# Shaping a minibinder against an IclR family regulator

The target is a DNA-binding transcriptional regulator of the IclR family, from Alphaproteobacteria. The site lies toward its C-terminal end, where a strand and nearby helices mix hydrophobic and charged side chains.

Target sequence: MATENKTLAVIELFTENRPVWTADEVACEIGISISTSYRYIKELCASGFLDSVRPGSFALGPAFIQYDYRMRRNDTLIQHAAPHMRQLIEDTDPRSDIVLSRLFNNCVLCIHQENGPEVHEPTRYVRGVAMPLFVGATSRVILAHLPDRTLKRLYLDNEAEIRARSQEQTWKAFKQDLRTIRRDGYCLTVSEVSKGQAGLAAPIFRGESVVGSVSFVAGEASFENLRAHMDLVARVKSCAAKIEASI

Starting binder, a helical protein of 93 residues: LLEQLEARLAELRAEIAEYQAEIAEAKRELRRRRSSSSSSSSRRRRRLERAIRALRRKTIKAIAAFARTASDYAYEKGIGGGDPIEYALKLLS

Here is the predicted structure of the unmutated complex.
């Protein structure tokens, strides 16, 4: 009887919280024999997806660095977006970071950032970081444009997490908050993800489908002037529109 | 409904201006205290910094409410083009 190949499932074990595994630990976690675990690890090492960090212990390998380099050099979305993101800093606040994110399955992933020249504490939103799905401007502006059926499934599957922030976040309240964001065409959040930071994000569409967002991230002081704040809203929305025009 | 929205815009603009004035005063006091190395001066500086952060959050919250109210106003008035915030500011001046 043929055994199901779980080689890709091995890669999924290597997370930020658990970056190093032994073959025995892999076998236990995914429910395979130790000999099968070594066979998968040998294959992944041969391809450079895993690397031995000491005898019997493995981590994600250098092939991912090489693939990331190739992806960046050929990424026309980022190539078109980056100049507009830098212009946004120049037109608004040298203490800001601009973050480009995409929807990836039910995850929001930072794919590019531009850092203002006067930023003292760089944003944690860097390429490769998965964003919290239900908090922060970057993710919530994307959620606001998902189909209602998808939103209800996400709410029901994650109700405990959503309500842990606020018991008042019933499905009705959750949906209404997102509909307000949809109406406004942007999302502003203050200290939701990082203390003392605020984010202002606009969605990026391909046709009628939301595919990502562009976000302005800075200290709360950058948001306290009324006219500058509203100019910022208009400029972040304009930046998103310019990025959309390239896709 | 338009009269209520206009009153709300004016109220929010006044609230924002008050918070901004309080922030400016707290910042001036903070600058005066930065030349001191005493422990009581350090404690007062930290209290001022916390007060400034609290006022900023209040200011940002009020600005968001102003933006939403201005958007509601523009919709009820039937204004299609232009910036609703800029329109509302002109009405208050």
């Amino acid at each position: 009887m043929a055994t199901e190949n779980k080689t890709l499932a091995v890669i999924e074990l290597f997370t930020e919280n658990r970056p190093v595994w032994t073959a025995d630990e892999v076998a236990c976690e995914i429910g395979i024999s130790i000999s099968t675990s070594y066979r998968y690890i040998k294959e992944l090492c041969a391809s450079g997806f895993l690397d031995s960090v000491r005898p019997g212990s493995f981590a994600l390998g250098p092939a991912f660095i090489q693939y990331d380099y190739r992806m960046r050099r050929n990424d026309t979305l980022i190539q078109h977006a980056a100049p507009h993101m830098r212009q946004l800093i120049e037109d608004t606040d040298p203490r800001s970071d601009i973050v480009l994110s995409r929807l990836f399955n039910n995850c929001v992933l930072c794919i590019h950032q531009e850092n203002g020249p006067e930023v003292h504490e760089p944003t944690r939103y860097v390429r490769g970081v998965a964003m919290p799905l239900f908090v922060g401007a970057t993710s919530r502006v994307i959620l606001a444009h998902l189909p209602d059926r998808t939103l209800k499934r996400l709410y029901l599957d994650n109700e405990a997490e959503i309500r842990a922030r606020s018991q008042e976040q019933t499905w009705k309240a959750f949906k209404q908050d997102l509909r307000t964001i949809r109406r406004d065409g942007y999302c502003l959040t203050v200290s939701e993800v990082s203390k003392g930071q605020a984010g202002l994000a606009a969605p990026i569409f391909r046709g009628e489908s939301v595919v990502g967002s562009v976000s302005f991230v800075a200290g709360e002081a950058s948001f306290e002037n009324l006219r500058a704040h509203m100019d910022l809203v208009a400029r972040v929305k304009s930046c998103a529109a310019k990025i959309e025009a390239s896709i | 409904l338009l009269e209520q929205l206009e009153a709300r815009l004016a109220e929010l603009r006044a609230e924002i201006a008050e918070y901004q004035a309080e922030i400016a005063e707290a910042k001036r006091e903070l600058r005066r205290r930065r030349s001191s190395s005493s422990s009581s001066s350090s404690r007062r500086r930290r209290r001022l910094e916390r007060a400034i952060r609290a006022l900023r959050r209040k200011t940002i919250k009020a600005i968001a409410a102003f933006a939403r109210t201005a958007s509601d106003y523009a919709y009820e008035k039937g204004i299609g083009g232009g910036d609703p915030i800029e329109y509302a500011l002109k009405l208050l001046s």

All structures and outcomes here are computed, and none is confirmed by experiment. Each step alters the parent, the best design so far. Residues numbered 180 and above are the target's; lower numbers are the binder's.

## Arg53→His, Lys61→Tyr, Ile63→Gln

On the binder's second helix, Arg53 grazes target Glu220, Lys61 has no lasting contact, and Ile63 rests against Glu224, Leu226 and His229. What happens with histidine, tyrosine and glutamine in their places?

The variant outperforms the start in silico and becomes the parent. His53 hydrogen-bonds to Ser191 and Glu220. Tyr61 lies along strand residues Thr189 and Val190, bonding to the Val190 backbone. Gln63 keeps the Leu226 contact while bonding to His229 and the Glu224 backbone. These hydrogen bonds plausibly outweigh losses elsewhere, including Arg57's salt bridge to Glu220, though no substitution can take sole credit.

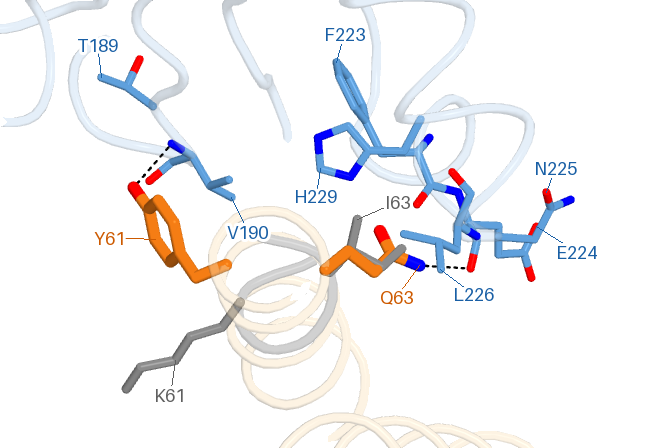
Ile63→Gln and Lys61→Tyr near Thr189, Val190, Leu226 and His229, with old side chains gray, new ones orange and target residues blue. Each close-up shows one of several predicted models, with close polar atoms joined by dashes; the description keeps to bonds found in a majority of the models.

## Arg46→Glu, Pro84→Ala, Ile85→Asn

Arg46 and Pro84 have no regular partners, while Ile85, on the third helix, meets target Leu226 and Met230. Can that position be polar?

This design ranks worse. Glu46 and Ala84 remain unengaged, and Asn85 only brushes Met230 and Ala234. An amide probably covers this hydrophobic patch poorly.

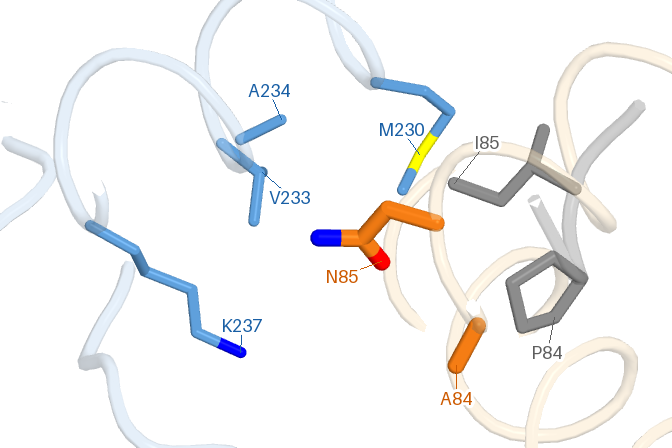
Ile85→Asn and Pro84→Ala near Met230 and Ala234, with the old binder laid onto the new pose.

## His53→Tyr, Tyr61→Thr, Gln63→Arg

These binder residues hydrogen-bond to Ser191 and Glu220, to Val190, and to Glu224 and His229, respectively. Will other hydrogen-bonding side chains serve?

The variant ranks far worse and cannot be placed reliably on the target. Length and geometry may matter as much as polarity, but no contacts are available to confirm that.

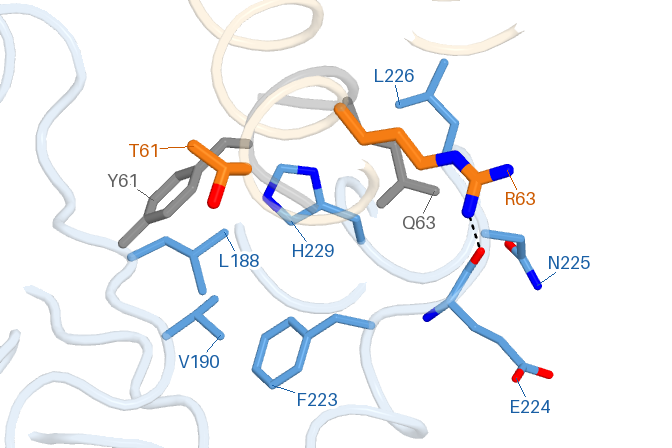
Gln63→Arg and Tyr61→Thr, with target Val190, Glu224 and His229.

## Arg57→Glu, Arg68→Lys, Asp72→Glu

Arg57 leans on target Val190. Arg68 touches Thr180 and Arg183 and forms a salt bridge with Asp184, while Asp72 pairs with Arg183. How do a charge reversal and two conservative substitutions fare?

Together they underperform the parent. Lys68 keeps the Asp184 bridge, but Glu72 loses Arg183, and Glu57, still on Val190, sits near the acidic Glu220. Repulsion and the lost pairing are both plausible costs.

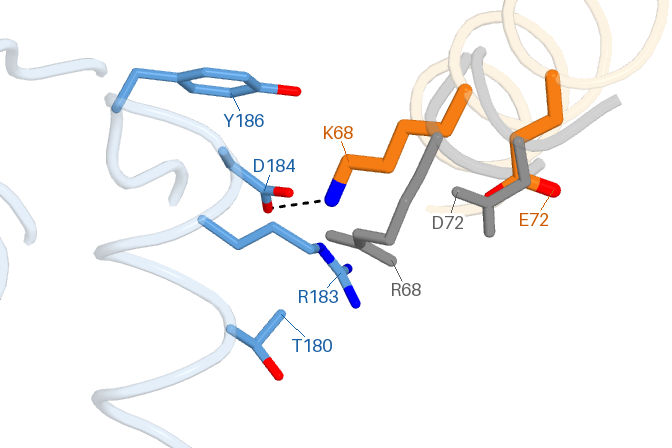
Arg68→Lys and Asp72→Glu beside target Thr180, Arg183 and Asp184.

## Gln20→His, Tyr61→Ser, Phe66→Tyr

Gln20, on the first helix, bonds to the target's Glu224 backbone; Tyr61 covers Thr189 and Val190; Phe66 touches Leu226. Does the interface accept this exchange of rings and polar groups?

The design underperforms by a wide margin. His20 and Tyr66 preserve their predecessors' contacts, but Ser61 has no steady partner, and Glu86 loses its salt bridge to Arg227. Serine is probably too short to reach the strand.

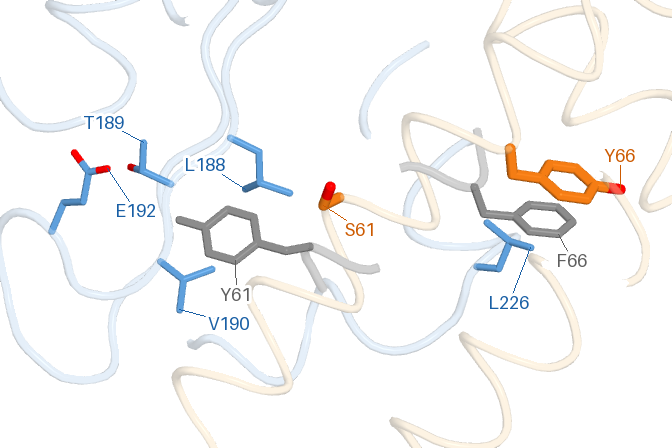
Tyr61→Ser and Phe66→Tyr, with target Thr189, Val190 and Leu226.

## Arg56→Ala, Ala64→Gln, Tyr75→Lys

Arg56 lies against target Glu220, Ala64 skims Tyr186, Leu188 and His229, and Tyr75 has no lasting contact. What comes of shortening the first, lengthening the second and charging the third?

The result ranks better, and all three substitutions pass into the new parent. Ala56 still touches Glu220, Gln64 settles against Leu188, and Lys75 stays free. Gln63 now bonds to the Phe223 backbone, and Arg68 no longer presses against Arg183. A closer fit along the strand may contribute, though the effects cannot be separated.

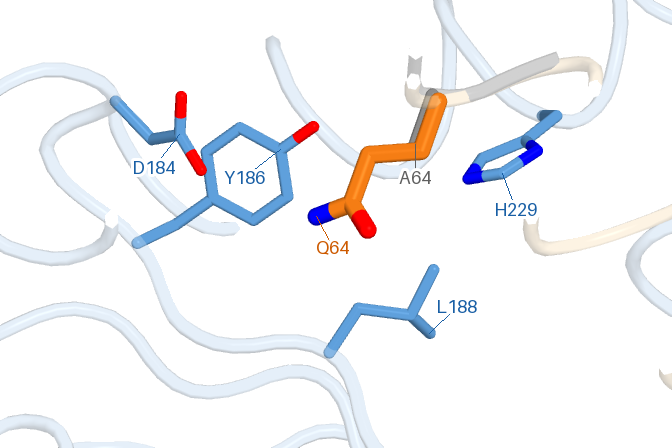
Ala64→Gln among target Asp184, Tyr186, Leu188 and His229.

## Arg50→Tyr, Ile60→Gln, Gln63→Leu

Arg50 only grazes target Lys195. Ile60 nestles among Leu188, Val190, Glu220 and Phe223, and Gln63 bonds to Phe223 and His229. Can positions 60 and 63 trade polar and hydrophobic character?

This variant ranks far worse, with no dependable placement. Likely it puts an amide into a largely hydrophobic hollow while removing one that had hydrogen-bond partners.

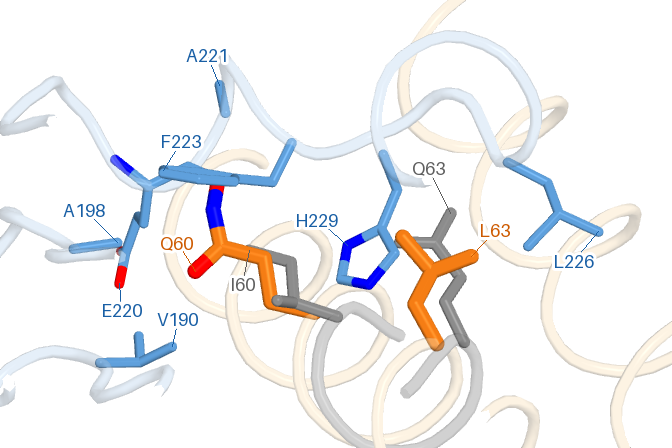
Ile60→Gln and Gln63→Leu, with target Val190, Phe223, Leu226 and His229.

## Arg57→Lys, Gln63→Ala, Phe66→Leu

In this parent, Arg57 bonds to the target's Val190 backbone, Gln63 to Phe223 and His229, and Phe66 touches Leu226. Are smaller side chains enough?

The design underperforms heavily. Lys57 touches Val190 without the hydrogen bond, Ala63 keeps only Leu226, and Leu66 disengages. The losses probably add up, despite a new Lys27 salt bridge to Glu224.

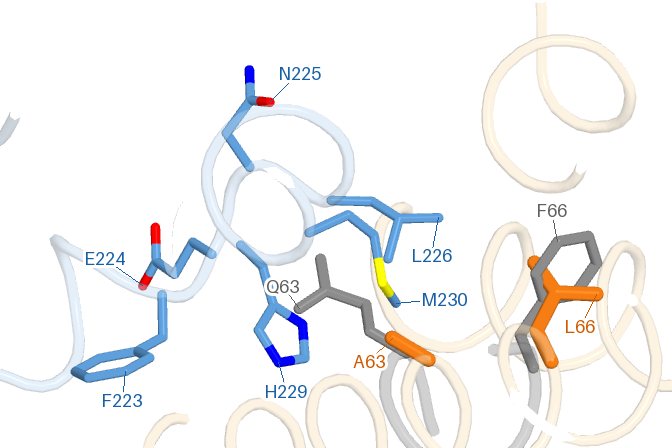
Gln63→Ala and Phe66→Leu near target Phe223, Leu226 and His229.

## Arg57→Trp, Ile60→Asn, Phe66→Ile

Arg57 holds target Val190, Ile60 fills the hollow beside Phe223, and Phe66 meets Leu226. What if all three change shape?

The ranking is far worse, and the binder's position is uncertain. Polar asparagine in the hollow is one suspect; bulky tryptophan at the strand is another.

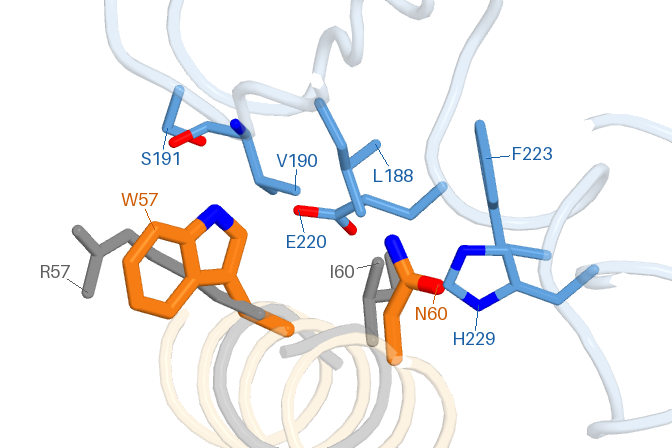
Ile60→Asn and Arg57→Trp near Leu188, Val190 and Phe223, with the variant laid onto the earlier design's pose.

## Gln20→Asn, Gln63→Ala, Leu89→Ile

Gln20 bonds to the target's Glu224 backbone, Gln63 to Phe223 and His229, and third-helix Leu89 touches Leu226. How much does their reach matter?

The variant ranks worse. The binder shifts, with Asn20 just brushing Glu224, Ala63 resting on His229, and Ile89 moving to Met230 and Asp231. Losing both glutamines' hydrogen bonds may loosen the helices' alignment.

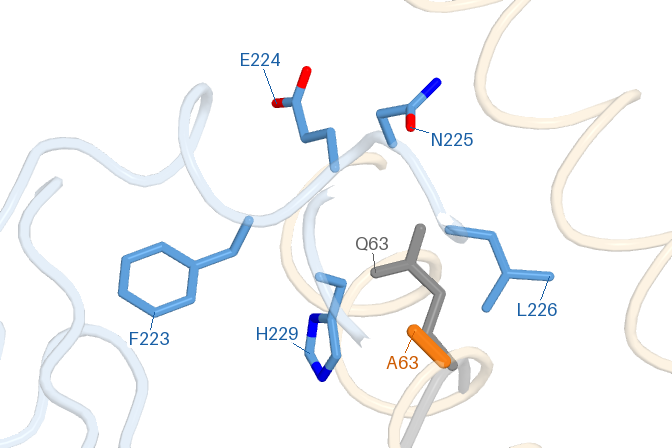
Gln63→Ala, with target Phe223, Glu224, Leu226 and His229.

## Gln20→Tyr, Ile60→Val, Gln63→Met

Both glutamines bond to target backbone, and Ile60 spans Leu188, Val190, Glu220 and Phe223. Could nonpolar contact stand in for those bonds, alongside a trimmed residue 60?

In silico, the design greatly underperforms. Tyr20 lies on Glu224 and Asn225, and Met63 on Asn225, Leu226 and His229, neither making a hydrogen bond. Val60 loses Glu220, and Arg57 loses its bond to Val190. Surface contact alone seems a poor replacement.

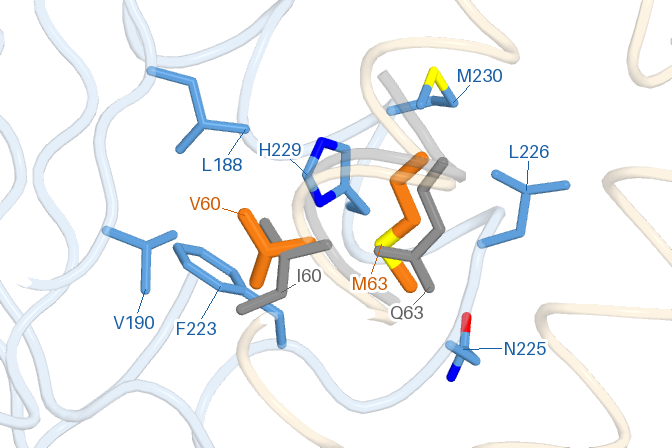
Gln63→Met and Ile60→Val, with target Leu188, Val190, Phe223 and His229.

## His53→Arg, Ile60→His, Glu86→Gln

His53 bonds to target Glu220, Ile60 occupies the hollow, and Glu86 pairs with Arg227. What follows from restoring the original arginine, introducing a ring and removing a charge?

The variant ranks far worse and finds no trustworthy docking position. Histidine may be too polar and flat for the hollow, though the other substitutions could share the blame.

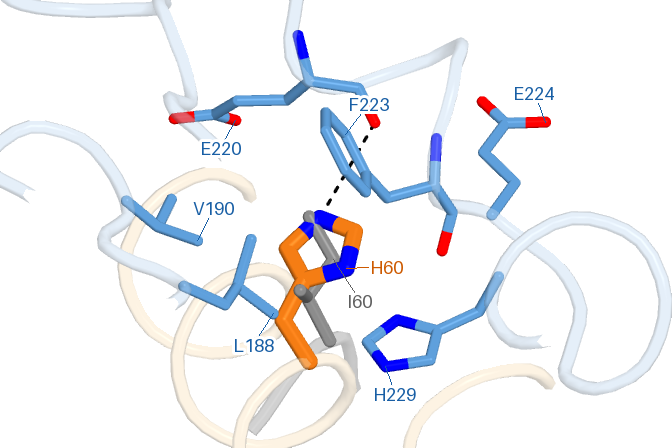
Ile60→His among target Leu188, Val190, Glu220 and Phe223.

## Arg50→Gly, Arg68→Met, Glu86→Asn

Arg50 skims target Lys195, while Arg68 and Glu86 form salt bridges with Asp184 and Arg227. Are these outlying charges dispensable?

Without them the design underperforms. Gly50 still grazes Lys195, Met68 merely touches Asp184, and Asn86 scarcely reaches Arg227. The missing salt bridges are a likely cause, and glycine may also destabilize the helix.

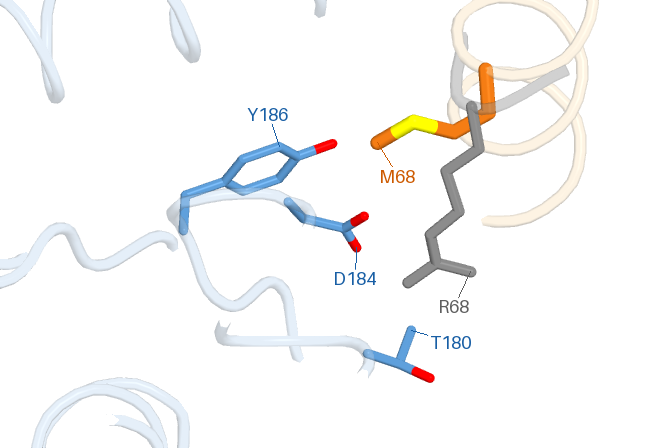
Arg68→Met beside target Thr180, Asp184 and Tyr186.

## Ile60→Phe, Tyr61→Phe, Arg68→Asn

Ile60 sits against target Phe223 and the strand, Tyr61 bonds to Val190, and Arg68 pairs with Asp184. Does a more hydrophobic center with a neutral edge suit the site?

It ranks far worse, with no reliable bound arrangement. Phe60 may crowd the hollow, while Phe61 lacks tyrosine's hydroxyl and Asn68 cannot form a salt bridge.

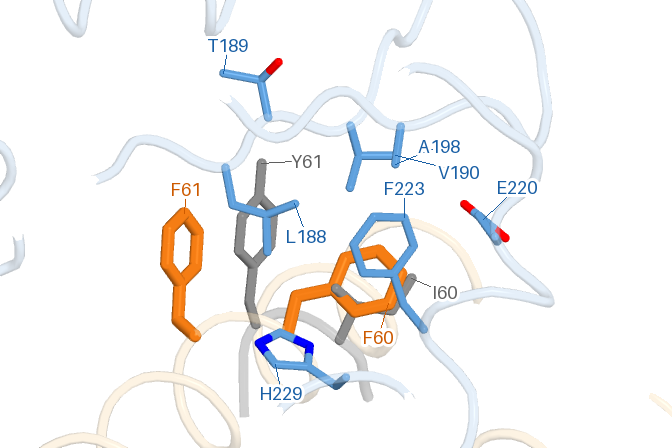
Ile60→Phe and Tyr61→Phe, with target Leu188, Val190 and Phe223.

## Arg50→Lys, Ala56→Phe, Tyr61→Leu

Arg50 brushes target Lys195, Ala56 touches Glu220, and Tyr61 covers Leu188 through Val190. Can the aromatic ring move from position 61 to 56?

This design ranks worse. Phe56 spreads over Glu220, Ala221 and Glu224, but Lys50 and Leu61 have no stable partners. The added contact apparently fails to make up for releasing the strand.

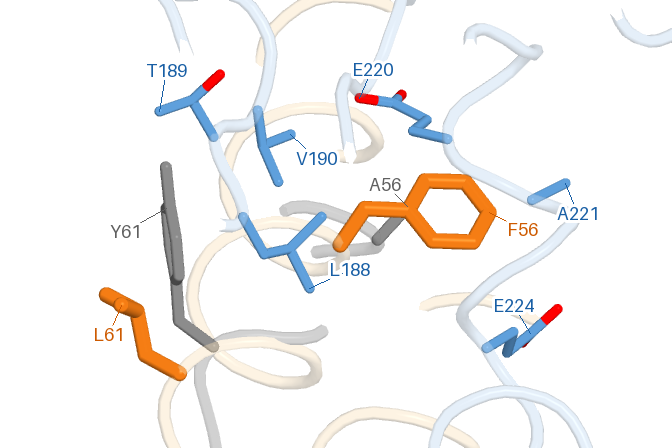
Ala56→Phe and Tyr61→Leu, with target Thr189, Val190, Glu220 and Glu224.

## The resulting design and its target

The best design is the parent from the sixth step, carrying Arg53→His, Arg56→Ala, Lys61→Tyr, Ile63→Gln, Ala64→Gln and Tyr75→Lys. It outperforms the start in silico, and its interface is predicted with confidence.

Final sequence: LLEQLEARLAELRAEIAEYQAEIAEAKRELRRRRSSSSSSSSRRRRRLERAIHALARKTIYAQQAFARTASDYAKEKGIGGGDPIEYALKLLS

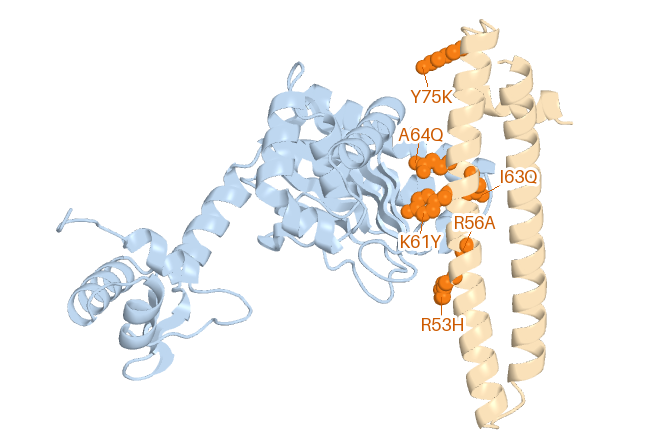
The whole final complex, target pale blue and binder pale orange, with side chains that differ from the start as orange spheres.

Because substitutions always come in groups, advice on single positions is inference. The predictions favor a second helix with isoleucine at 60, in the hollow formed by target Leu188, Val190 and Phe223. Around it they favor side chains that both touch and hydrogen-bond: Tyr61 and Arg57 at the Val190 backbone, Gln63 at the Phe223 backbone and His229, and His53 at Glu220. Gln20 adds a bond to the Glu224 backbone, and Gln64 leans on Leu188.

Hydrophobic Phe66, Ala67, Ile85 and Leu89 cover the target's Leu226 and Met230 patch, while Arg68 and Glu86 complement Asp184 and Arg227. The predictions argue against polar or resized residues at 60, replacing Tyr61 or Gln63, an acid at 57, a polar residue at 85, and neutralizing the outlying salt bridges.